Nanobody mutations against acyl carrier protein

The target is acyl carrier protein from Pseudomonadota: MKAEQSEVVKIIHDANTQIDFDKLSPEIYLRDIGADSLDMMTILLGLQDKYGIEIPDEAVEKLNSVAAICDFINNT

The starting nanobody, numbered sequentially along its chain, is: QVQLQESGGGLVQAGGSLRLSCAASGNTSGYLTRGWYRQAPGKEREFVAGILSLLETYYADSVKGRFTISRDNAKNTVYLQMNSLKPEDTAVYYCAVSTRVEMYEPEDVDYWGQGTQVTVSS

In silico complex, binder last:
């Protein structure tokens, strides 16, 4: 099972439309383009639901970009 | 709210190249996908190429390896480099934007440009 970037982007978009998606690249930090703490938690809940996983608290702060999210899911 | 202006169309010999441009104005930050469709006489609009944010590009099978989509955010412009053109590439080319992660169907498109004619002679 592995996460596609487009699937992750869909979850991010559904969580917050205020992100500047013109600037969204694999490595950019979501907080740097408009995500706040509530947005990040909403995104993480969406990832858990989509992929049927639990994200441990110590992993949360590492999930800061599309690439980091995909890497996490793909190594779980 | 978003306006799209295509340029770069014209007449070209088979085997030649053209580069299309699509300049966007207005607030584009909430759109996920930009891309190109085309419509040949008597046919429906068909998907050509798309770009998802700064992440991924994707293409119709008929143009893979010949066409390249790219973007320049400083100019708020998307490009379609068309190489190895064939007479069957003759069509009006439309710039498109969407709030969806993919725009394989015309119903997925939120805004269209006015179109630019590309004619490939044999």
């Amino acid at each position: 099972m592995k996460a596609e970037q487009s699937e992750v982007v869909k979850i991010i978009h559904d969580a917050n439309t205020q992100i500047d998606f013109d600037k969204l690249s694999p490595e950019i930090y979501l907080r740097d383009i408009g995500a706040d703490s509530l947005d990040m938690m909403t995104i993480l809940l969406g990832l858990q639901d989509k992929y049927g996983i639990e994200i441990p608290d110590e992993a949360v702060e590492k999930l800061n970009s599309v690439a980091a999210i995909c890497d996490f899911i793909n190594n779980t | 709210q978003v306006q799209l202006q295509e340029s770069g169309g014209g007449l070209v010999q088979a085997g030649g190249s053209l580069r299309l441009s699509c300049a966007a104005s207005g607030n584009t930050s909430g759109y996920l996908t930009r891309g190109w469709y085309r419509q040949a006489p008597g046919k429906e609009r068909e998907f050509v190429a798309g770009i998802l944010s700064l992440l991924e590009t994707y293409y119709a099978d008929s143009v893979k390896g010949r066409f390249t989509i790219s973007r320049d955010n400083a100019k708020n412009t998307v490009y379609l480099q068309m190489n190895s053109l064939k007479p069957e590439d003759t069509a009006v080319y439309y710039c498109a934007v969407s709030t969806r992660v993919e725009m394989y169907e015309p119903e997925d498109v939120d805004y269209w440009g006015q179109g630019t004619q590309v004619t490939v002679s044999s």

All structures and binding effects here are computed predictions, not measurements.

1. The binder's Leu32, in CDR1, rests against target Val9, His13 and Phe21. What does Leu32Ile do? Result: The predicted effect is strongly negative, and the complex cannot be modelled reliably. Branching nearer the backbone may fit this largely hydrophobic patch poorly.

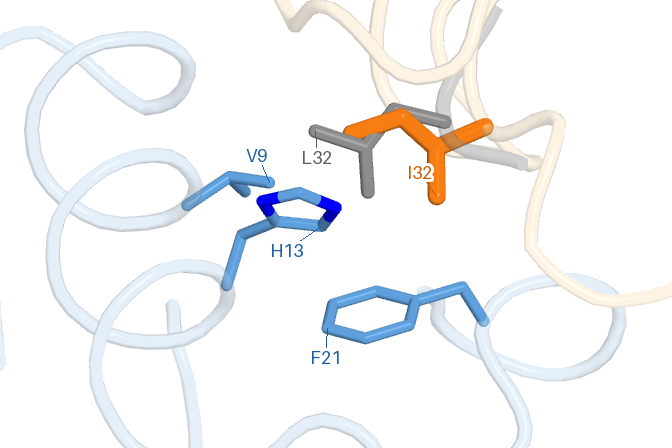
Leu32Ile beside target Val9, His13 and Phe21, with the old side chain gray, the new one orange and target residues blue. The close-ups each come from a single predicted structure, whose polar contacts are dashed; the discussion ignores those that don't recur across predictions.

2. Glu56 in CDR2 grazes target Gln5 and Ser6, while Val101 in CDR3 contacts Ser6, Val9 and Lys10. How does Glu56Tyr/Val101Phe fare? Result: It is predicted to bind more weakly. Tyr56 meets target Ser6 and Val9, and Phe101 meets Val9, Lys10 and His13, but the binder shifts, losing CDR1 hydrogen bonds to Phe21 and Asp22. Either ring could be responsible.

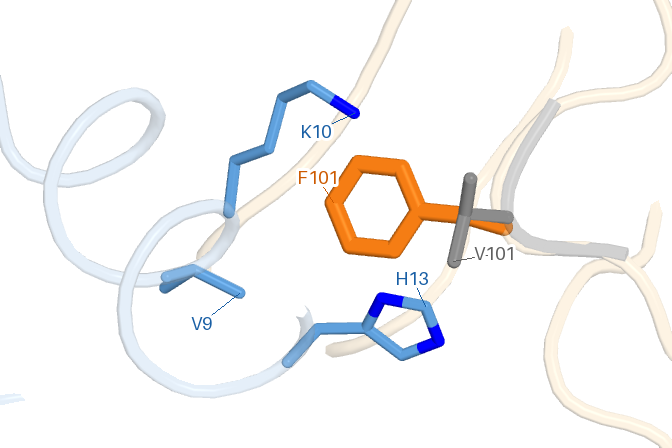
Val101Phe near target Val9, Lys10 and His13, with the old binder superimposed on the new pose.

3. Ser53 in CDR2 hydrogen-bonds to the backbone of target Phe21 and touches Leu24. What follows from Ser53Val? Result: Predicted binding is much weaker, with no dependable pose. Valine lacks a hydroxyl and adds bulk, either of which could disrupt this close approach.

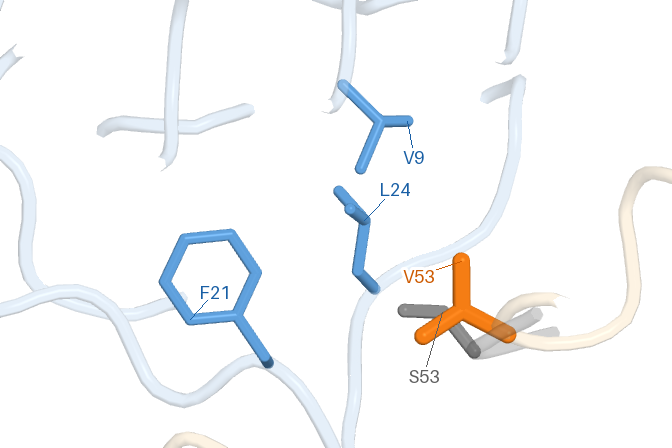
Ser53Val with target Val9, Phe21 and Leu24.

4. Ser29 in CDR1 touches target Asp20 and forms a backbone-to-backbone hydrogen bond with Phe21. How does Ser29Met compare? Result: The predicted effect is negative. Met29 reaches target Gln18 but gives up both earlier contacts, apparently a poor trade.

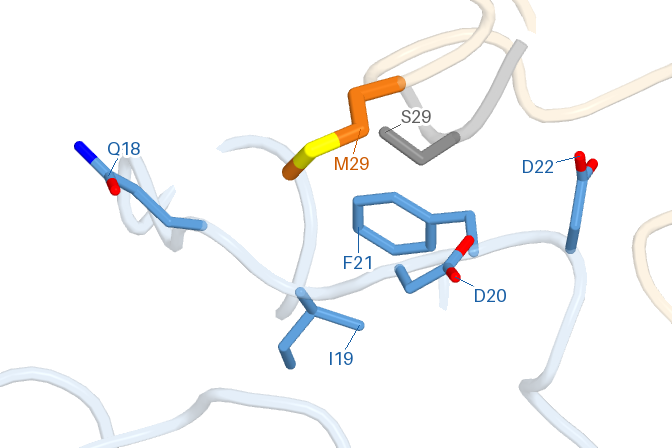
Ser29Met beside target Gln18 through Asp22.

5. Gly30 in CDR1 brushes target His13 and Phe21, and Arg100 in CDR3 has no consistent target contact. What does Gly30Ser/Arg100Glu do? Result: This mutant is predicted to bind more tightly and becomes the running best. The Ser30 backbone hydrogen-bonds to target His13, while Glu100 makes no lasting contact. That bond may help, but neither mutation is tested alone.

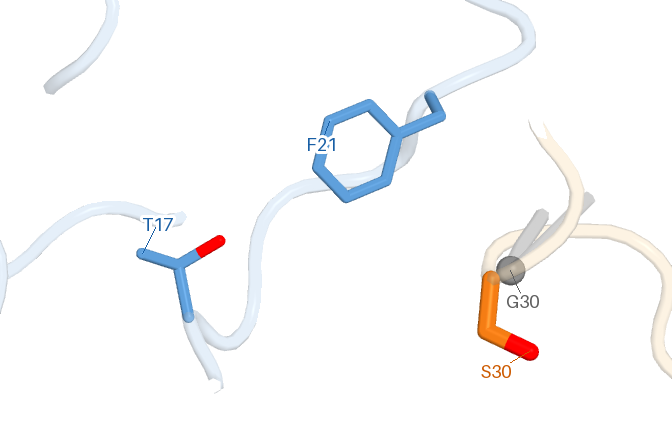
Gly30Ser with target Thr17 and Phe21.

6. Ser29 still touches target Asp20 and pairs with the Phe21 backbone. What happens with Ser29Arg? Result: The predicted effect is positive, and the mutation is carried forward. Arg29 keeps both contacts and adds a hydrogen bond to the target's Gln18 backbone, although binder Leu55 loses touch with Val9. Unlike methionine, arginine offers hydrogen-bond donors and a positive charge, which plausibly suit this acidic loop.

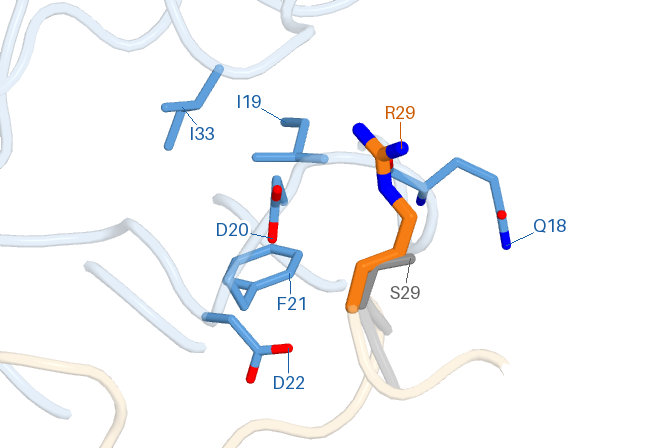
Ser29Arg with target Gln18 through Asp22 and Ile33.

7. In CDR2, Leu52 touches target Ser6, while Leu54 lies along Lys23, Leu24 and Ser25, pairing its backbone with that of Leu24. How does Leu52Phe/Leu54Phe fare? Result: It is predicted to bind far more weakly, and no reliable arrangement emerges. One or both rings may be too bulky.

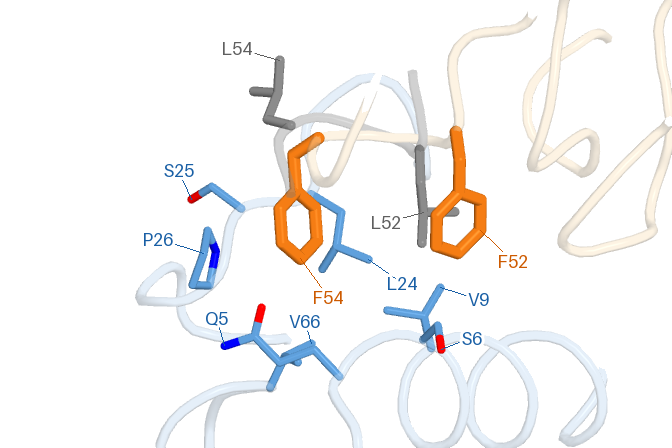
Leu52Phe/Leu54Phe with target Gln5, Ser6, Val9, Leu24 through Pro26 and Val66.

8. Leu54 retains its hold on target Lys23 through Ser25. What does Leu54Asn do? Result: The predicted effect is large and negative. Asn54 leaves that loop, hydrogen-bonding to target Gln5 and touching Val9 instead. A new salt bridge from binder Arg29 to target Asp20 does not compensate, suggesting that leucine's nonpolar surface helps seat CDR2.

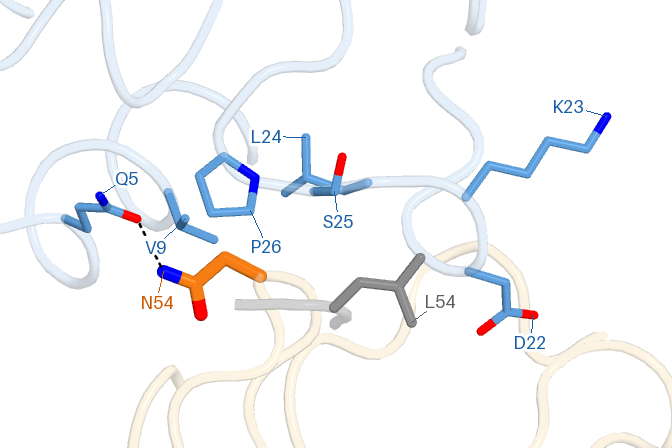
Leu54Asn with target Gln5, Val9 and Asp22 through Pro26.

9. Ser30 touches target Thr17 and bonds to His13 through its own backbone, while Leu52 contacts Ser6. What is the effect of Ser30Gln/Leu52Trp? Result: Much weaker binding is predicted. Gln30 keeps only the His13 bond, Trp52 finds no stable contact, and binder Thr28, Arg29 and Ser53 lose their hydrogen bonds to target Asp22 and Phe21. Either larger side chain might displace the loops.

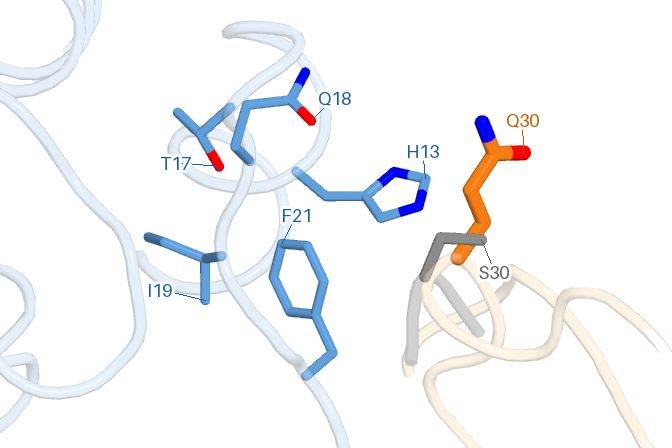
Ser30Gln with target His13, Thr17, Gln18, Ile19 and Phe21.

10. The binder's Arg34 forms a salt bridge with target Asp22. How does Arg34Pro compare with the running best? Result: It is predicted to bind much more weakly, and its placement is uncertain. Proline removes the charge and may also distort the binder's backbone.

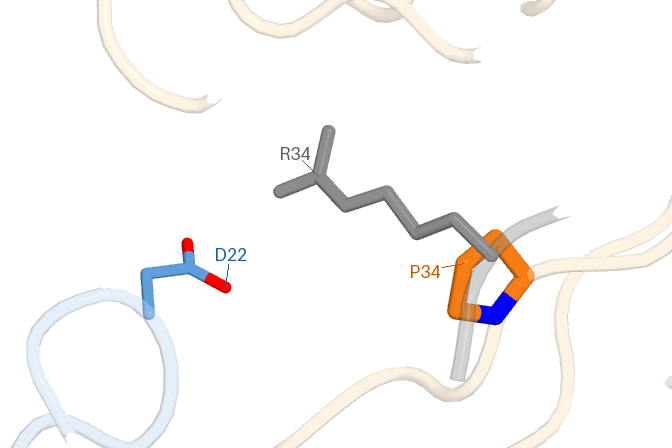
Arg34Pro with target Asp22.

11. Leu55 in CDR2 contacts target Leu24, Ser25 and Pro26. What does Leu55Ile do? Result: Tighter binding is predicted, making this the running best. Ile55 keeps those contacts and also reaches target Gln5, Val9 and Val66, while binder Leu52 regains Val9 and Val101 loses Ser6. Isoleucine's shape seems to fill this largely nonpolar site better.

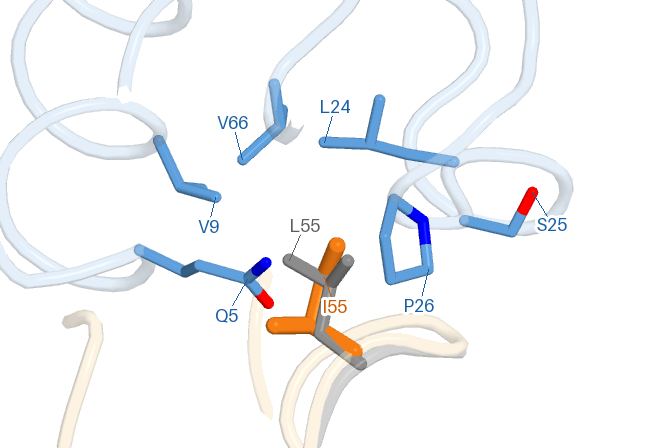
Leu55Ile among target Gln5, Val9, Leu24 through Pro26 and Val66.

12. Leu32 still sits against target Val9, His13 and Phe21. What follows from Leu32Lys? Result: The predicted effect is sharply negative. Lys32 hydrogen-bonds to His13 and still touches Phe21, but leaves Val9, and binder Ser30 loses its His13 bond. Together with the isoleucine mutant, this suggests that both leucine's shape and its nonpolar character matter.

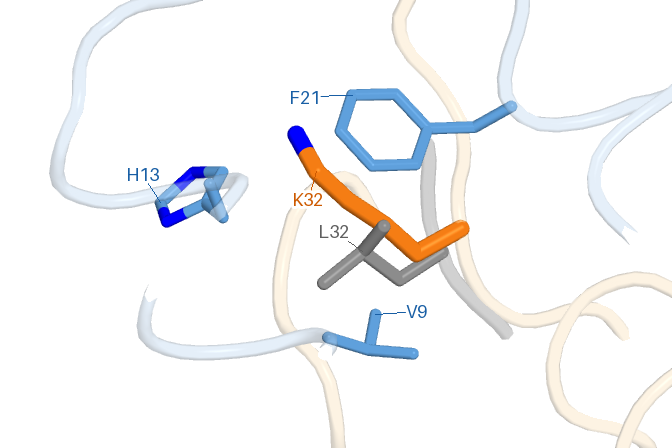
Leu32Lys with target Val9, His13 and Phe21.

13. Arg29 bonds to the backbones of target Gln18 and Phe21 and touches Asp20, while Tyr31 in CDR1 skims Phe21 and Asp22. How does Arg29Gln/Tyr31Ile fare? Result: This mutant is predicted to bind far more weakly. Gln29 keeps only the Gln18 bond, Ile31 grazes Phe21, and binder Thr28 loses its bond to Asp22. CDR1's grip appears to loosen, though either mutation could be the cause.

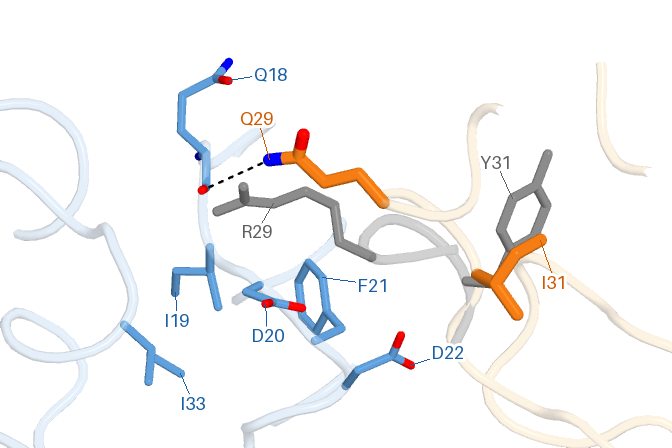
Arg29Gln/Tyr31Ile with target Gln18 through Asp22 and Ile33.

14. Ser30 now hydrogen-bonds to target His13, Thr17 and Gln18, and Tyr31 lightly touches Phe21 and Asp22. What does Ser30Gly/Tyr31Thr do? Result: The predicted effect is about neutral, and the running best stays. Gly30 bonds to His13 and Thr17 through its backbone, and Thr31 brushes Phe21. Binder Arg29 loses its Phe21 bond, while Val101 gains contact with Val9. Neither original side chain seems essential, although the changes could offset each other.

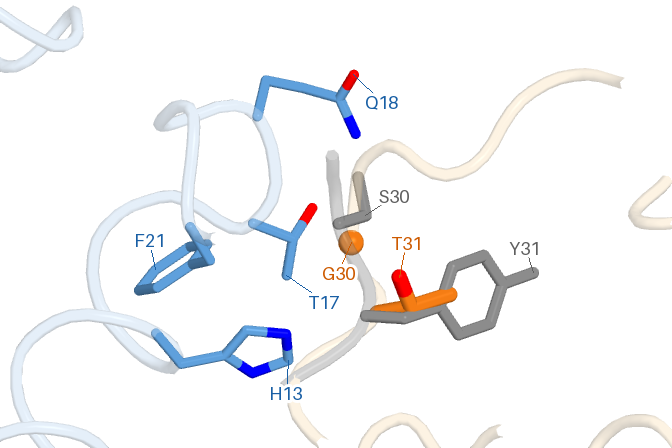
Ser30Gly/Tyr31Thr with target His13, Thr17, Gln18 and Phe21.

15. Thr28 in CDR1 hydrogen-bonds to target Asp22. What happens with Thr28Arg? Result: Predicted binding weakens greatly. Arg28 forms a salt bridge with Asp22, but its neighbor Arg29 loses target Gln18, Asp20 and Phe21. Accommodating the longer side chain probably pulls CDR1 out of position.

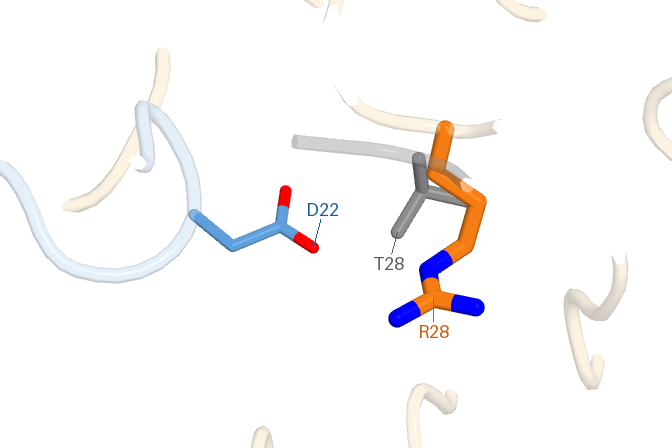
Thr28Arg with target Asp22.

16. Ser30 bonds to target His13, Thr17 and Gln18, and Leu52 rests on Ser6 and Val9. How does Ser30Thr/Leu52Ile compare? Result: The predicted effect is strongly negative. Thr30 retains only the His13 bond, and Ile52 scarcely reaches Ser6 and Val9. Both branch near the backbone, which may hinder the fit at either site.

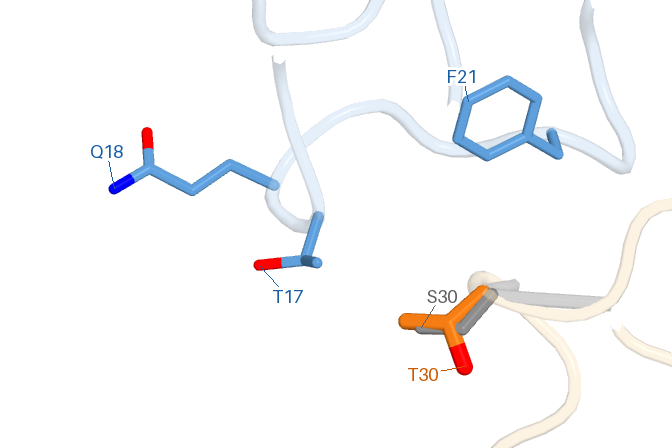
Ser30Thr with target Thr17, Gln18 and Phe21.

17. Ile55 contacts target Gln5, Val9, Leu24, Ser25, Pro26 and Val66. What does Ile55Thr do? Result: It is predicted to bind much more weakly. Thr55 keeps only Ser25 and Pro26, and binder Glu56 comes close to the similarly charged target Glu4. Threonine branches like isoleucine but is probably too short and polar here.

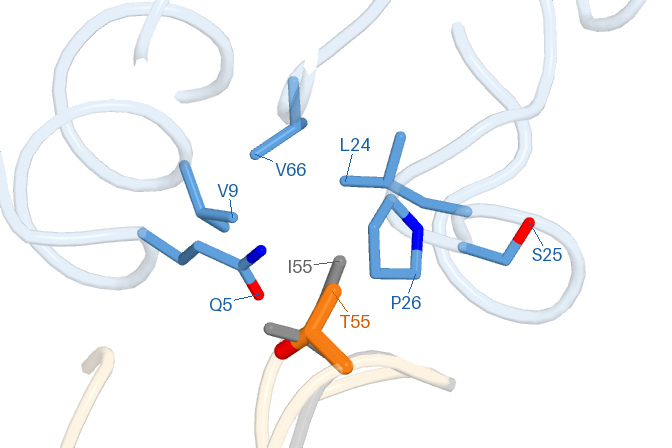
Ile55Thr with target Gln5, Val9, Leu24 through Pro26 and Val66.

The overall best is mutant 11, carrying Ser29Arg/Gly30Ser/Leu55Ile/Arg100Glu. It is predicted to bind far more tightly than the starting nanobody, with a confidently modelled interface. Its sequence is: QVQLQESGGGLVQAGGSLRLSCAASGNTRSYLTRGWYRQAPGKEREFVAGILSLIETYYADSVKGRFTISRDNAKNTVYLQMNSLKPEDTAVYYCAVSTEVEMYEPEDVDYWGQGTQVTVSS

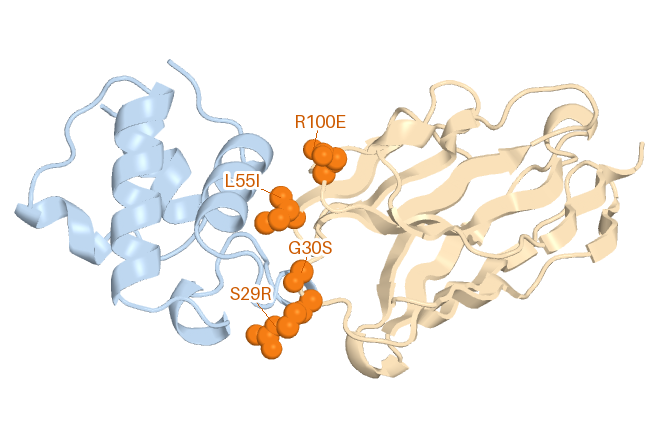
The final complex, with the target pale blue, the binder pale orange and side chains that differ from the start shown as orange spheres.

The predictions favor a binder that combines hydrogen bonds along the target's Thr17 to Leu24 stretch with close nonpolar packing around Val9. Target Asp22 is a focus, forming salt bridges with binder Arg34 and Arg71 and hydrogen bonds with Thr28 and, through its backbone, Asn73. Positions 71 and 73, in the framework, are untested. Nearby, the predictions favor arginine at binder position 29, a small serine or glycine at 30, and serine at 53 to bond with the target's Phe21 backbone.

For packing, they favor leucine at binder position 32 against target Val9, His13 and Phe21, leucine at 54 along Lys23 through Ser25, and isoleucine at 55 reaching Val9 and Val66. Leu52 and Val101 also look worth keeping, though their replacements are tested only in pairs. The predictions disfavor polar substitutes at 32, 54 and 55, proline at 34, and the mutants that add aromatic bulk to CDR2. They also warn against gaining a contact, even a salt bridge, at the cost of the hydrogen bonds to the target's backbone.